Client: The target is the archaeal CRISPR-associated endoribonuclease Cas2: MIKLYVVLAYDVQFNRTNIFKTFCRQYLTWVQNSVFEGELKPTQFTILKDTLEDMIIEGENVRIWAIEDKKMLQLTCIGDSTPEKSNFI

The starting nanobody, numbered sequentially along its chain, is: EVQLQASGGGLVQPGGSLRLSCAASGIISGLLQMSWYRQAPGKQREVVATIDSGGDLYYQDSVEGRFTISRDMAKNTVYLQMNSLKPEDTAVYFCNAEILRRKTVPYWGQGTQVTVSS

Computed backbone of the complex, before any changes:
């Protein structure tokens, strides 16, 4: 089964960040600053994209990076409190 | 198809308190969050406080510690308890609901005037 490695970042109004966090947590792992990552099946990725498209309002955006082979992605963490490396095992 | 009925505004002296109410009627399935906004004369409408469907809260910095948003799930009513009121809180206050249909759809109540005499 093909899985996608996904990195997602959203930029939404301050009073709306909690609804996006709650939704994204169902599919992905929180990294920092409204950034999420994780592996998804193609069907999960479609649901994620479609729901986020329906949730955003004018002036908001979501950026999503998806790659089939996460070994092609080099993660470098600089500074404290960056837990995202635990998701690469 | 969703209607919001706001009430509780009025005239109050600095340091006083008011409690605003916003009763929702109609089909509210898909409710994401409810908020209070305010608009002072000559200013843009701004969010004051928000409660989401899971109970998480947001407050604008200028009201945090003085205002409390809460919800009565049985009555589909959201409240804004406003304490330690200041002249700069004078505005028309609006209730808002965001509901997920095929897109996020905002619903607005009629404004209620809050006046804090200086």
């Amino acid at each position: 089964m093909i899985k996608l490695y996904v990195v997602l970042a959203y930029d939404v109004q301050f009073n709306r960040t909690n609804i996006f966090k709650t939704f994204c947590r169902q599919y992905l792992t929180w990294v920092q600053n409204s950034v999420f990552e994780g592996e998804l099946k193609p069907t999960q990725f479609t649901i994620l994209k479609d729901t986020l498209e329906d949730m955003i309002i004018e002036g908001e955006n979501v950026r999503i990076w998806a790659i089939e082979d996460k070994k092609m992605l080099q993660l470098t963490c600089i500074g404290d409190s960056t837990p995202e490396k635990s998701n690469f095992i | 198809e969703v209607q919001l009925q706001a009430s509780g505004g009025g005239l109050v002296q600095p340091g006083g308190s008011l409690r605003l109410s916003c009763a929702a009627s109609g089909i509210i399935s898909g409710l994401l969050q409810m908020s209070w906004y305010r608009q002072a004369p000559g200013k843009q409408r701004e969010v004051v406080a928000t409660i989401d469907s899971g109970g998480d809260l947001y407050y604008q910095d200028s009201v945090e510690g003085r205002f409390t948003i809460s919800r009565d799930m049985a009555k589909n009513t959201v409240y804004l308890q406003m304490n330690s009121l200041k002249p700069e809180d004078t505005a028309v206050y609006f209730c808002n609901a965001e509901i997920l249909r095929r897109k996020t759809v905002p619903y607005w109540g009629q404004g209620t005037q809050v006046t804090v005499s200086s």

Consultant: Every structure and binding outcome here is a computed prediction, and nothing is measured.

Client: What do Q33D and D52W do to the starting design?

Consultant: They bring a large predicted loss. Before the edits, Gln33 in CDR1 hydrogen-bonds to the backbone of target Asn15 and rests against target Arg16, while Asp52 in CDR2 lies against target Ile19. Afterward the nanobody has no reliable placement. A new charge or a bulky ring could be responsible, but the two cannot be separated.

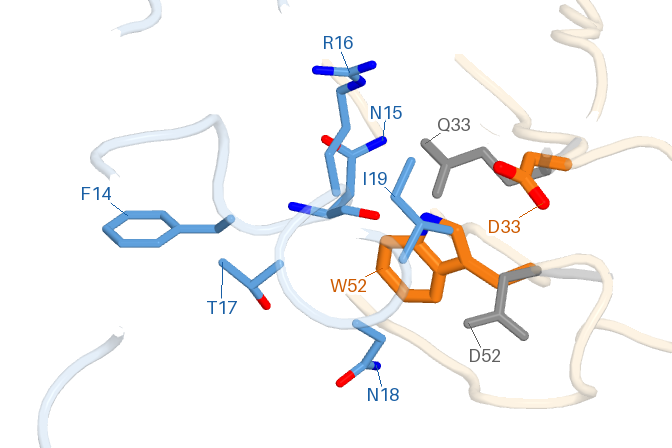
Q33D and D52W are laid onto the earlier pose near target Asn15, Arg16 and Ile19, with old side chains gray, new ones orange and target residues blue. These views use one predicted model apiece and draw its polar contacts as dashes; the text counts only contacts that most of the models share.

Client: What about L100D alone?

Consultant: Predicted binding is greatly reduced. Leu100 in CDR3 sits against Asp54 and Met55 on a target helix, and with aspartate the complex is no longer modelled confidently. The likely reason is that the edit removes nonpolar cover from the methionine and puts one negative charge beside another.

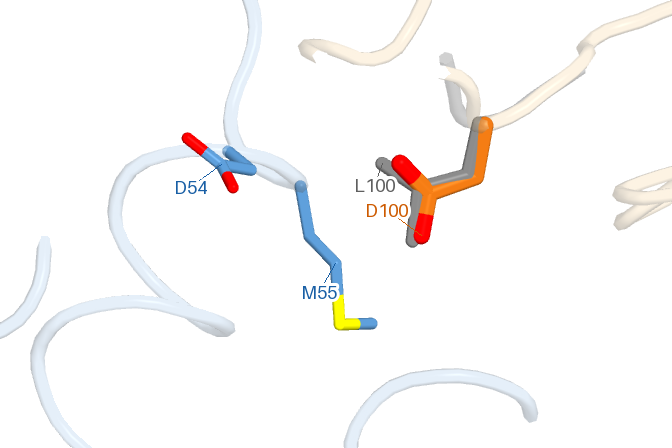
L100D is overlaid on the earlier pose beside target Asp54 and Met55.

Client: And Q33N, D56S, E98Q and T104D together?

Consultant: The predicted loss is large, leaving the starting design as the running best. There, Asp56 in CDR2 touches target Asn18, and Glu98 in CDR3 forms a salt bridge with target Arg16. Thr104, also in CDR3, hydrogen-bonds to the backbone of target Asp54 and Met55 and leans on target Ile57. The edits remove the bridging charge and add an acid near target Asp54, but without a trustworthy pose neither can be singled out.

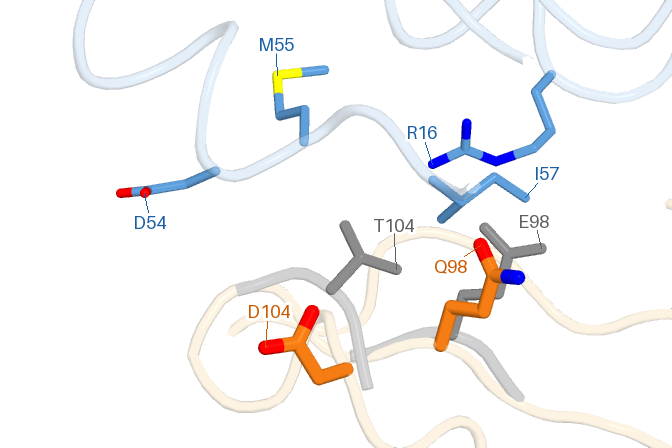
T104D and E98Q are superposed on the earlier pose with target Arg16, Asp54, Met55 and Ile57.

Client: How does a design with T50N, D52P, L57I and T104M fare?

Consultant: Its predicted binding is sharply reduced. In the running best's CDR2, Thr50 hydrogen-bonds to target Asn15 and Leu57 only grazes target Asn18. Proline may constrain that loop, and methionine at 104 lacks threonine's hydroxyl. Both explanations are tentative, as the new docking is uncertain.

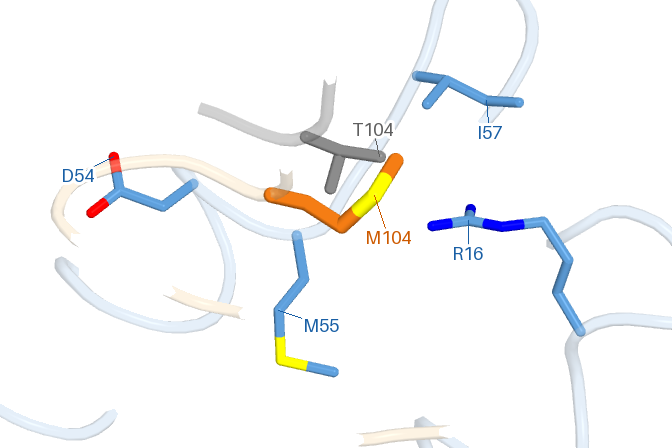
T104M is shown with target Arg16, Asp54, Met55 and Ile57.

Client: What happens with E98Q and L100F?

Consultant: A large predicted loss follows, with no dependable pose. Glutamine keeps roughly the shape of Glu98 but cannot form its salt bridge to target Arg16. Phenylalanine keeps position 100 nonpolar, so I suspect the missing charge, though the pair does not isolate it.

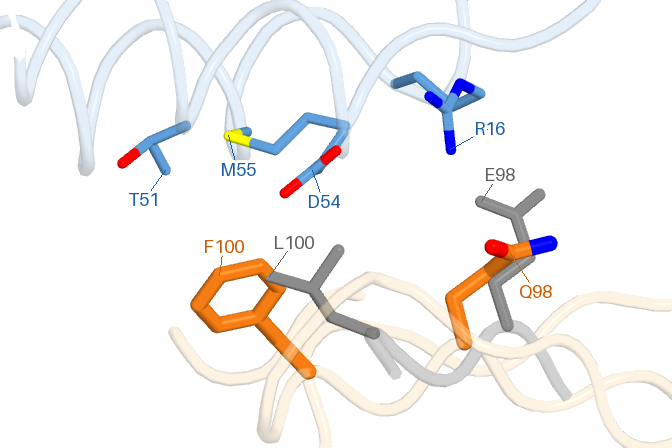
L100F and E98Q appear with target Arg16, Thr51, Asp54 and Met55.

Client: What of Y58Q, E98S, L100F and R102K?

Consultant: Predicted binding is much reduced. Tyr58 in CDR2 lies against target Phe14 and Asn15, while Arg102 in CDR3 just brushes target Asp54. The design gives up both an aromatic ring and the charge facing target Arg16, and either might explain why no convincing complex emerges.

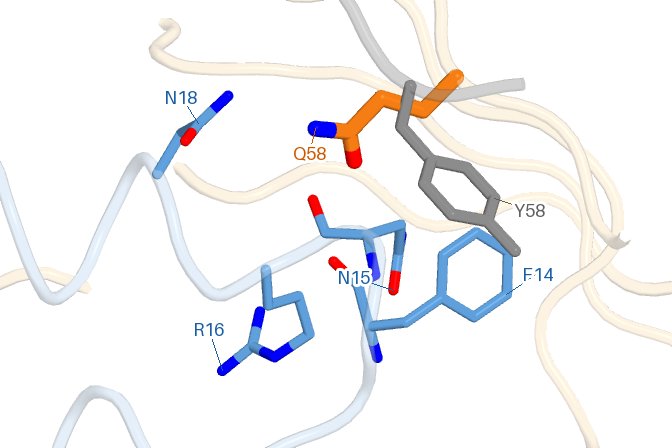
Y58Q is drawn with target Phe14, Asn15, Arg16 and Asn18.

Client: What does Q33L do by itself?

Consultant: It gives a predicted gain and becomes the running best. Leucine gives up glutamine's hydrogen bond and only skims target Asn15, Arg16 and Ile19. Elsewhere, binder Asp56 and Tyr58 gain hydrogen bonds to target Asn18, framework Val47 shifts from target Asn15 to Phe14, and binder Glu98 loses its packing against target Arg16. I infer that leucine lets the neighboring residues settle better, since its own contacts explain little.

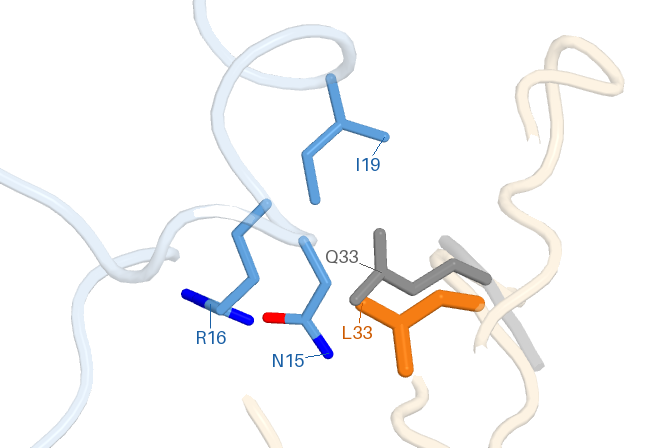
Q33L is shown beside target Asn15, Arg16 and Ile19.

Client: With Leu33 in place, what about D56N and L100W?

Consultant: Predicted binding is improved, and both edits carry forward. Trp100 keeps leucine's contacts with target Asp54 and Met55 and also reaches Thr51, so its broad ring plausibly covers the helix better. Asn56 stays against target Asn18 but loses the hydrogen bond.

Binder Leu33 now rests on target Ile19 as binder Asp52 leaves it, and binder Lys103 meets target Asp54. Binder Thr104 trades one hydrogen bond to the backbone of target Asp54 for one to target Arg16. The credit belongs to the two edits jointly.

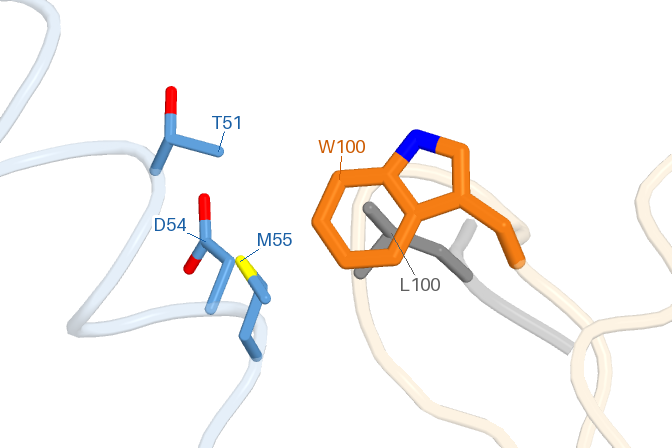
L100W is shown with target Thr51, Asp54 and Met55.

Client: How about L33I, W100P, R102L and K103Y?

Consultant: That design takes a heavy predicted loss and has no reliable pose. Isoleucine reshapes the side chain facing target Ile19, proline removes the ring covering the target helix, and the other two edits strip positive charges from near target Asp54. Any of these could contribute.

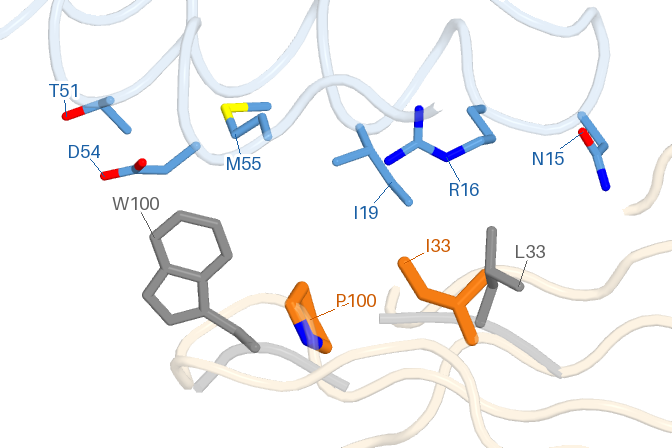
W100P and L33I are laid onto the earlier pose near target Ile19, Thr51, Asp54 and Met55.

Client: And the single edit S35N?

Consultant: Predicted binding is reduced. Ser35 in CDR1 makes only glancing contact with target Asn15, whereas asparagine hydrogen-bonds to it. The contacts do not explain the loss, and they show that an added hydrogen bond need not improve a design.

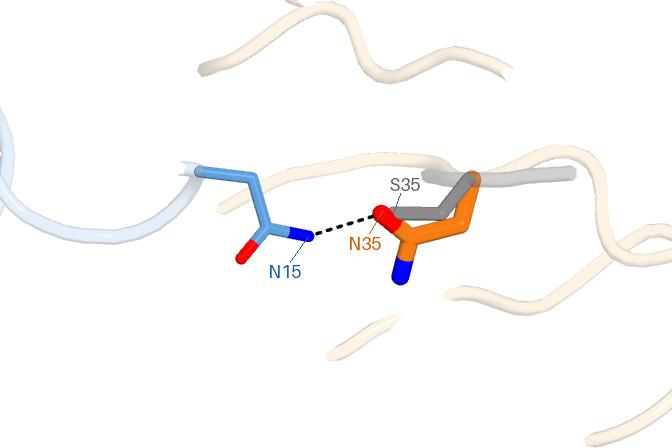
S35N is drawn next to target Asn15.

Client: What does T50Q do?

Consultant: It causes a large predicted loss. Thr50 both hydrogen-bonds to and presses against target Asn15, and with glutamine the placement becomes uncertain. Glutamine can also form hydrogen bonds, so the likelier trouble is too little room for its longer side chain.

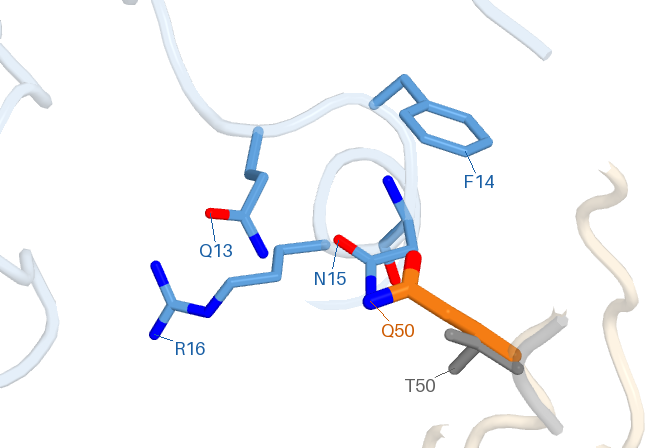
T50Q is overlaid on the earlier pose with target Gln13, Phe14, Asn15 and Arg16.

Client: What comes of T50G, I99V, K103R and P106Q?

Consultant: They yield a predicted gain and make the new running best. Gly50 gives up threonine's contacts, but binder Leu33 and Val47 now close against target Asn15, and Val47 also reaches target Gln13. Removing the side chain may make room for this target loop.

In CDR3, Arg103 lies against target Asp54 as lysine did, Gln106 grazes target Ile57 where proline had no lasting contact, and position 99 still makes none. Binder Trp100 loses touch with target Thr51. No single edit can claim the gain.

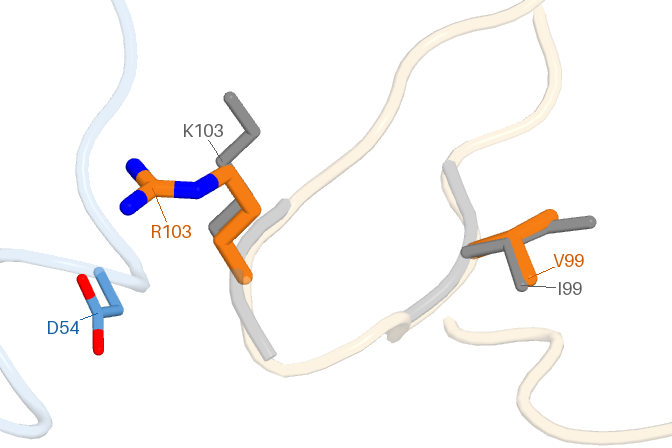
K103R and I99V are shown with target Asp54.

Client: From there, what about L33Y, S35N, N56G and E98D?

Consultant: Predicted binding is strongly reduced, with no credible docking. In the running best, Leu33 fits against target Asn15 and Ile19, and Ser35 now hydrogen-bonds to that Asn15. Larger residues may crowd this spot. Glycine also removes the side chain facing target Asn18, and aspartate may be too short to bridge well to target Arg16. Only S35N has a predicted loss of its own, in an earlier design.

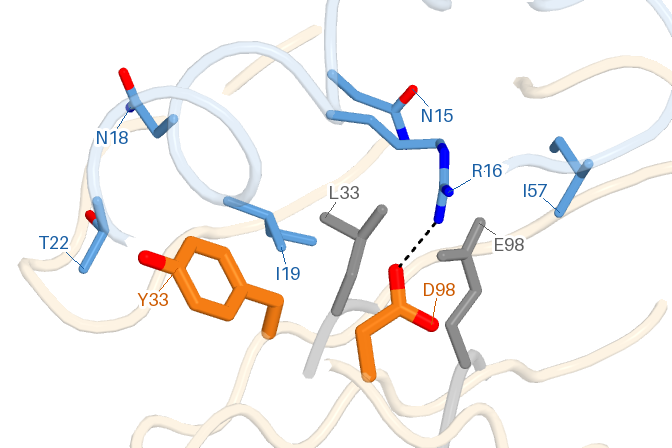
L33Y and E98D appear with target residues including Asn15, Arg16 and Ile19.

Client: How do Y58K and R103N compare with the running best?

Consultant: They bring a large predicted loss, and the pose is unresolved. Tyr58 spans target Phe14, Asn15 and Asn18 and hydrogen-bonds to the last, a job poorly suited to flexible lysine. Asparagine at 103 removes a positive charge beside target Asp54. Either may matter.

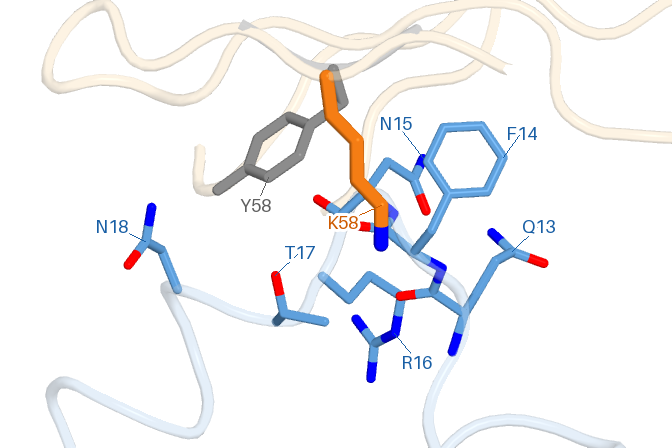
Y58K is superposed on the earlier pose near target Phe14, Asn15 and Asn18.

Client: And S35Y with T104L?

Consultant: Predicted binding is again greatly reduced, without a confident placement. Tyrosine puts a large ring where little Ser35 meets target Asn15. Leucine removes the hydroxyl of Thr104, which hydrogen-bonds to the backbone of target Met55. Both sites may prefer small polar residues.

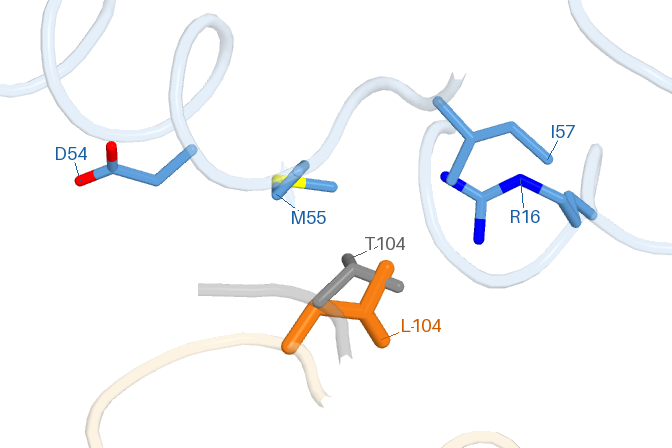
T104L is laid onto the earlier pose with target Arg16, Asp54, Met55 and Ile57.

Client: What do N56I, Y58N, T104I and Q106A do?

Consultant: The result is a large predicted loss. Ile56 scarcely reaches target Asn18, and Asn58 keeps target Phe14 and Asn15 but lets go of Asn18, although binder Asp52 gains a hydrogen bond there. Ile104 rests on target Met55 but loses threonine's hydrogen bonds and its contact with target Ile57, which Ala106 also leaves. Binder Trp100 comes off target Asp54 and Met55, suggesting that CDR3 loosens as a whole.

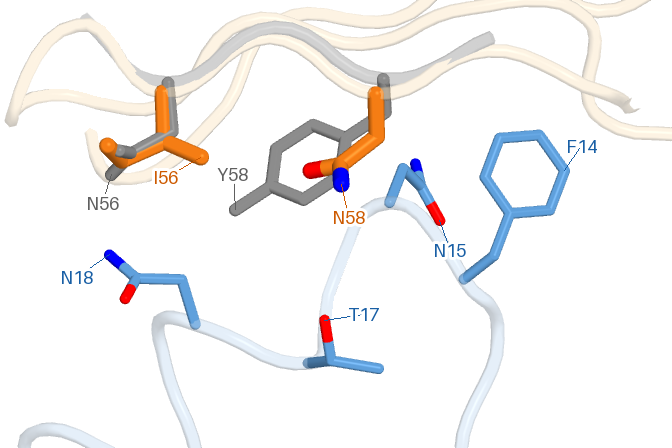
Y58N and N56I are drawn with target Phe14, Asn15, Thr17 and Asn18.

Client: What about G50T, S53G, E98Q and W100F?

Consultant: Predicted binding is reduced. Thr50 regains its hydrogen bond and packing with target Asn15, but binder Leu33 and Ser35 lose their hold there, and framework Tyr37 loses a hydrogen bond to target Gln13. Gln98 replaces the salt bridge to target Arg16 with a hydrogen bond. Phe100 keeps target Asp54 and Met55, binder Leu32 picks up target Ile19, and binder position 53 has no lasting contact either way. Crowding and the lost charge are both plausible causes.

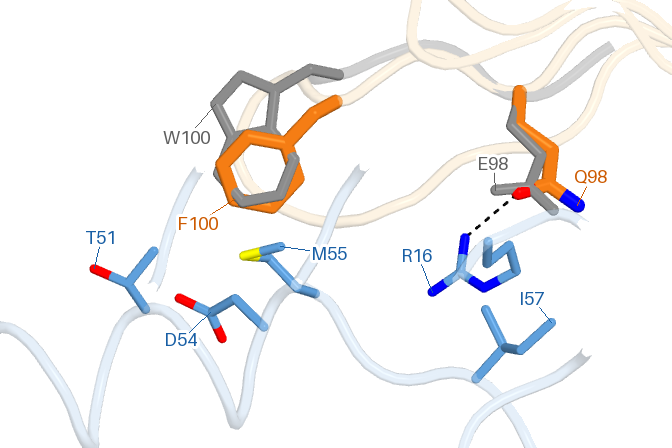
W100F and E98Q are shown with target residues including Arg16, Asp54 and Met55.

Client: Which design is best overall?

Consultant: The one carrying Q33L, T50G, D56N, I99V, L100W, K103R and P106Q, a large predicted gain over the start, with moderate confidence in its modelled interface. Its sequence is: EVQLQASGGGLVQPGGSLRLSCAASGIISGLLLMSWYRQAPGKQREVVAGIDSGGNLYYQDSVEGRFTISRDMAKNTVYLQMNSLKPEDTAVYFCNAEVWRRRTVQYWGQGTQVTVSS

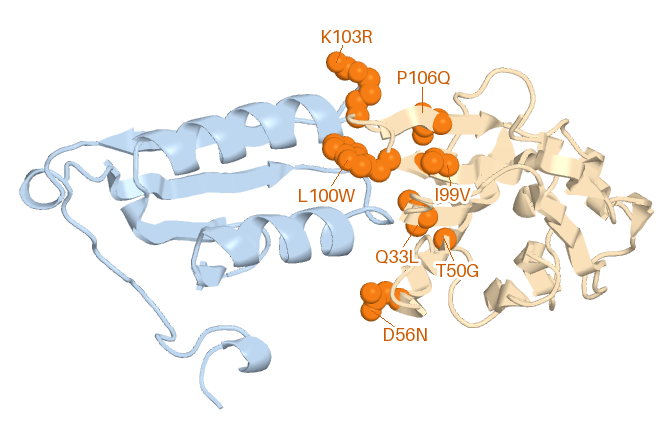
The whole final complex has the target in pale blue, the binder in pale orange and side chains that differ from the start as orange spheres.

Client: So what does this target want from a binder?

Consultant: The predictions favor a close fit on two patches. Around target Gln13 to Ile19, they favor nonpolar Leu33, small Ser35, aromatic Tyr58, polar Asn56 and little bulk at binder position 50, supported by framework Tyr37, Val47 and Gln60, with Glu98 pairing with target Arg16. Around target Asp54, Met55 and Ile57, they favor a broad nonpolar side chain such as Trp100, a positive residue at 103, and Thr104 bonding to the target backbone.

They disfavor an acid at 100, glutamine at 50 and asparagine at 35. Those warnings and the benefit of Leu33 rest on single edits. Every design replacing Glu98, Tyr58 or Thr104 also shows a predicted loss, so keeping them is prudent, although those edits always come with others.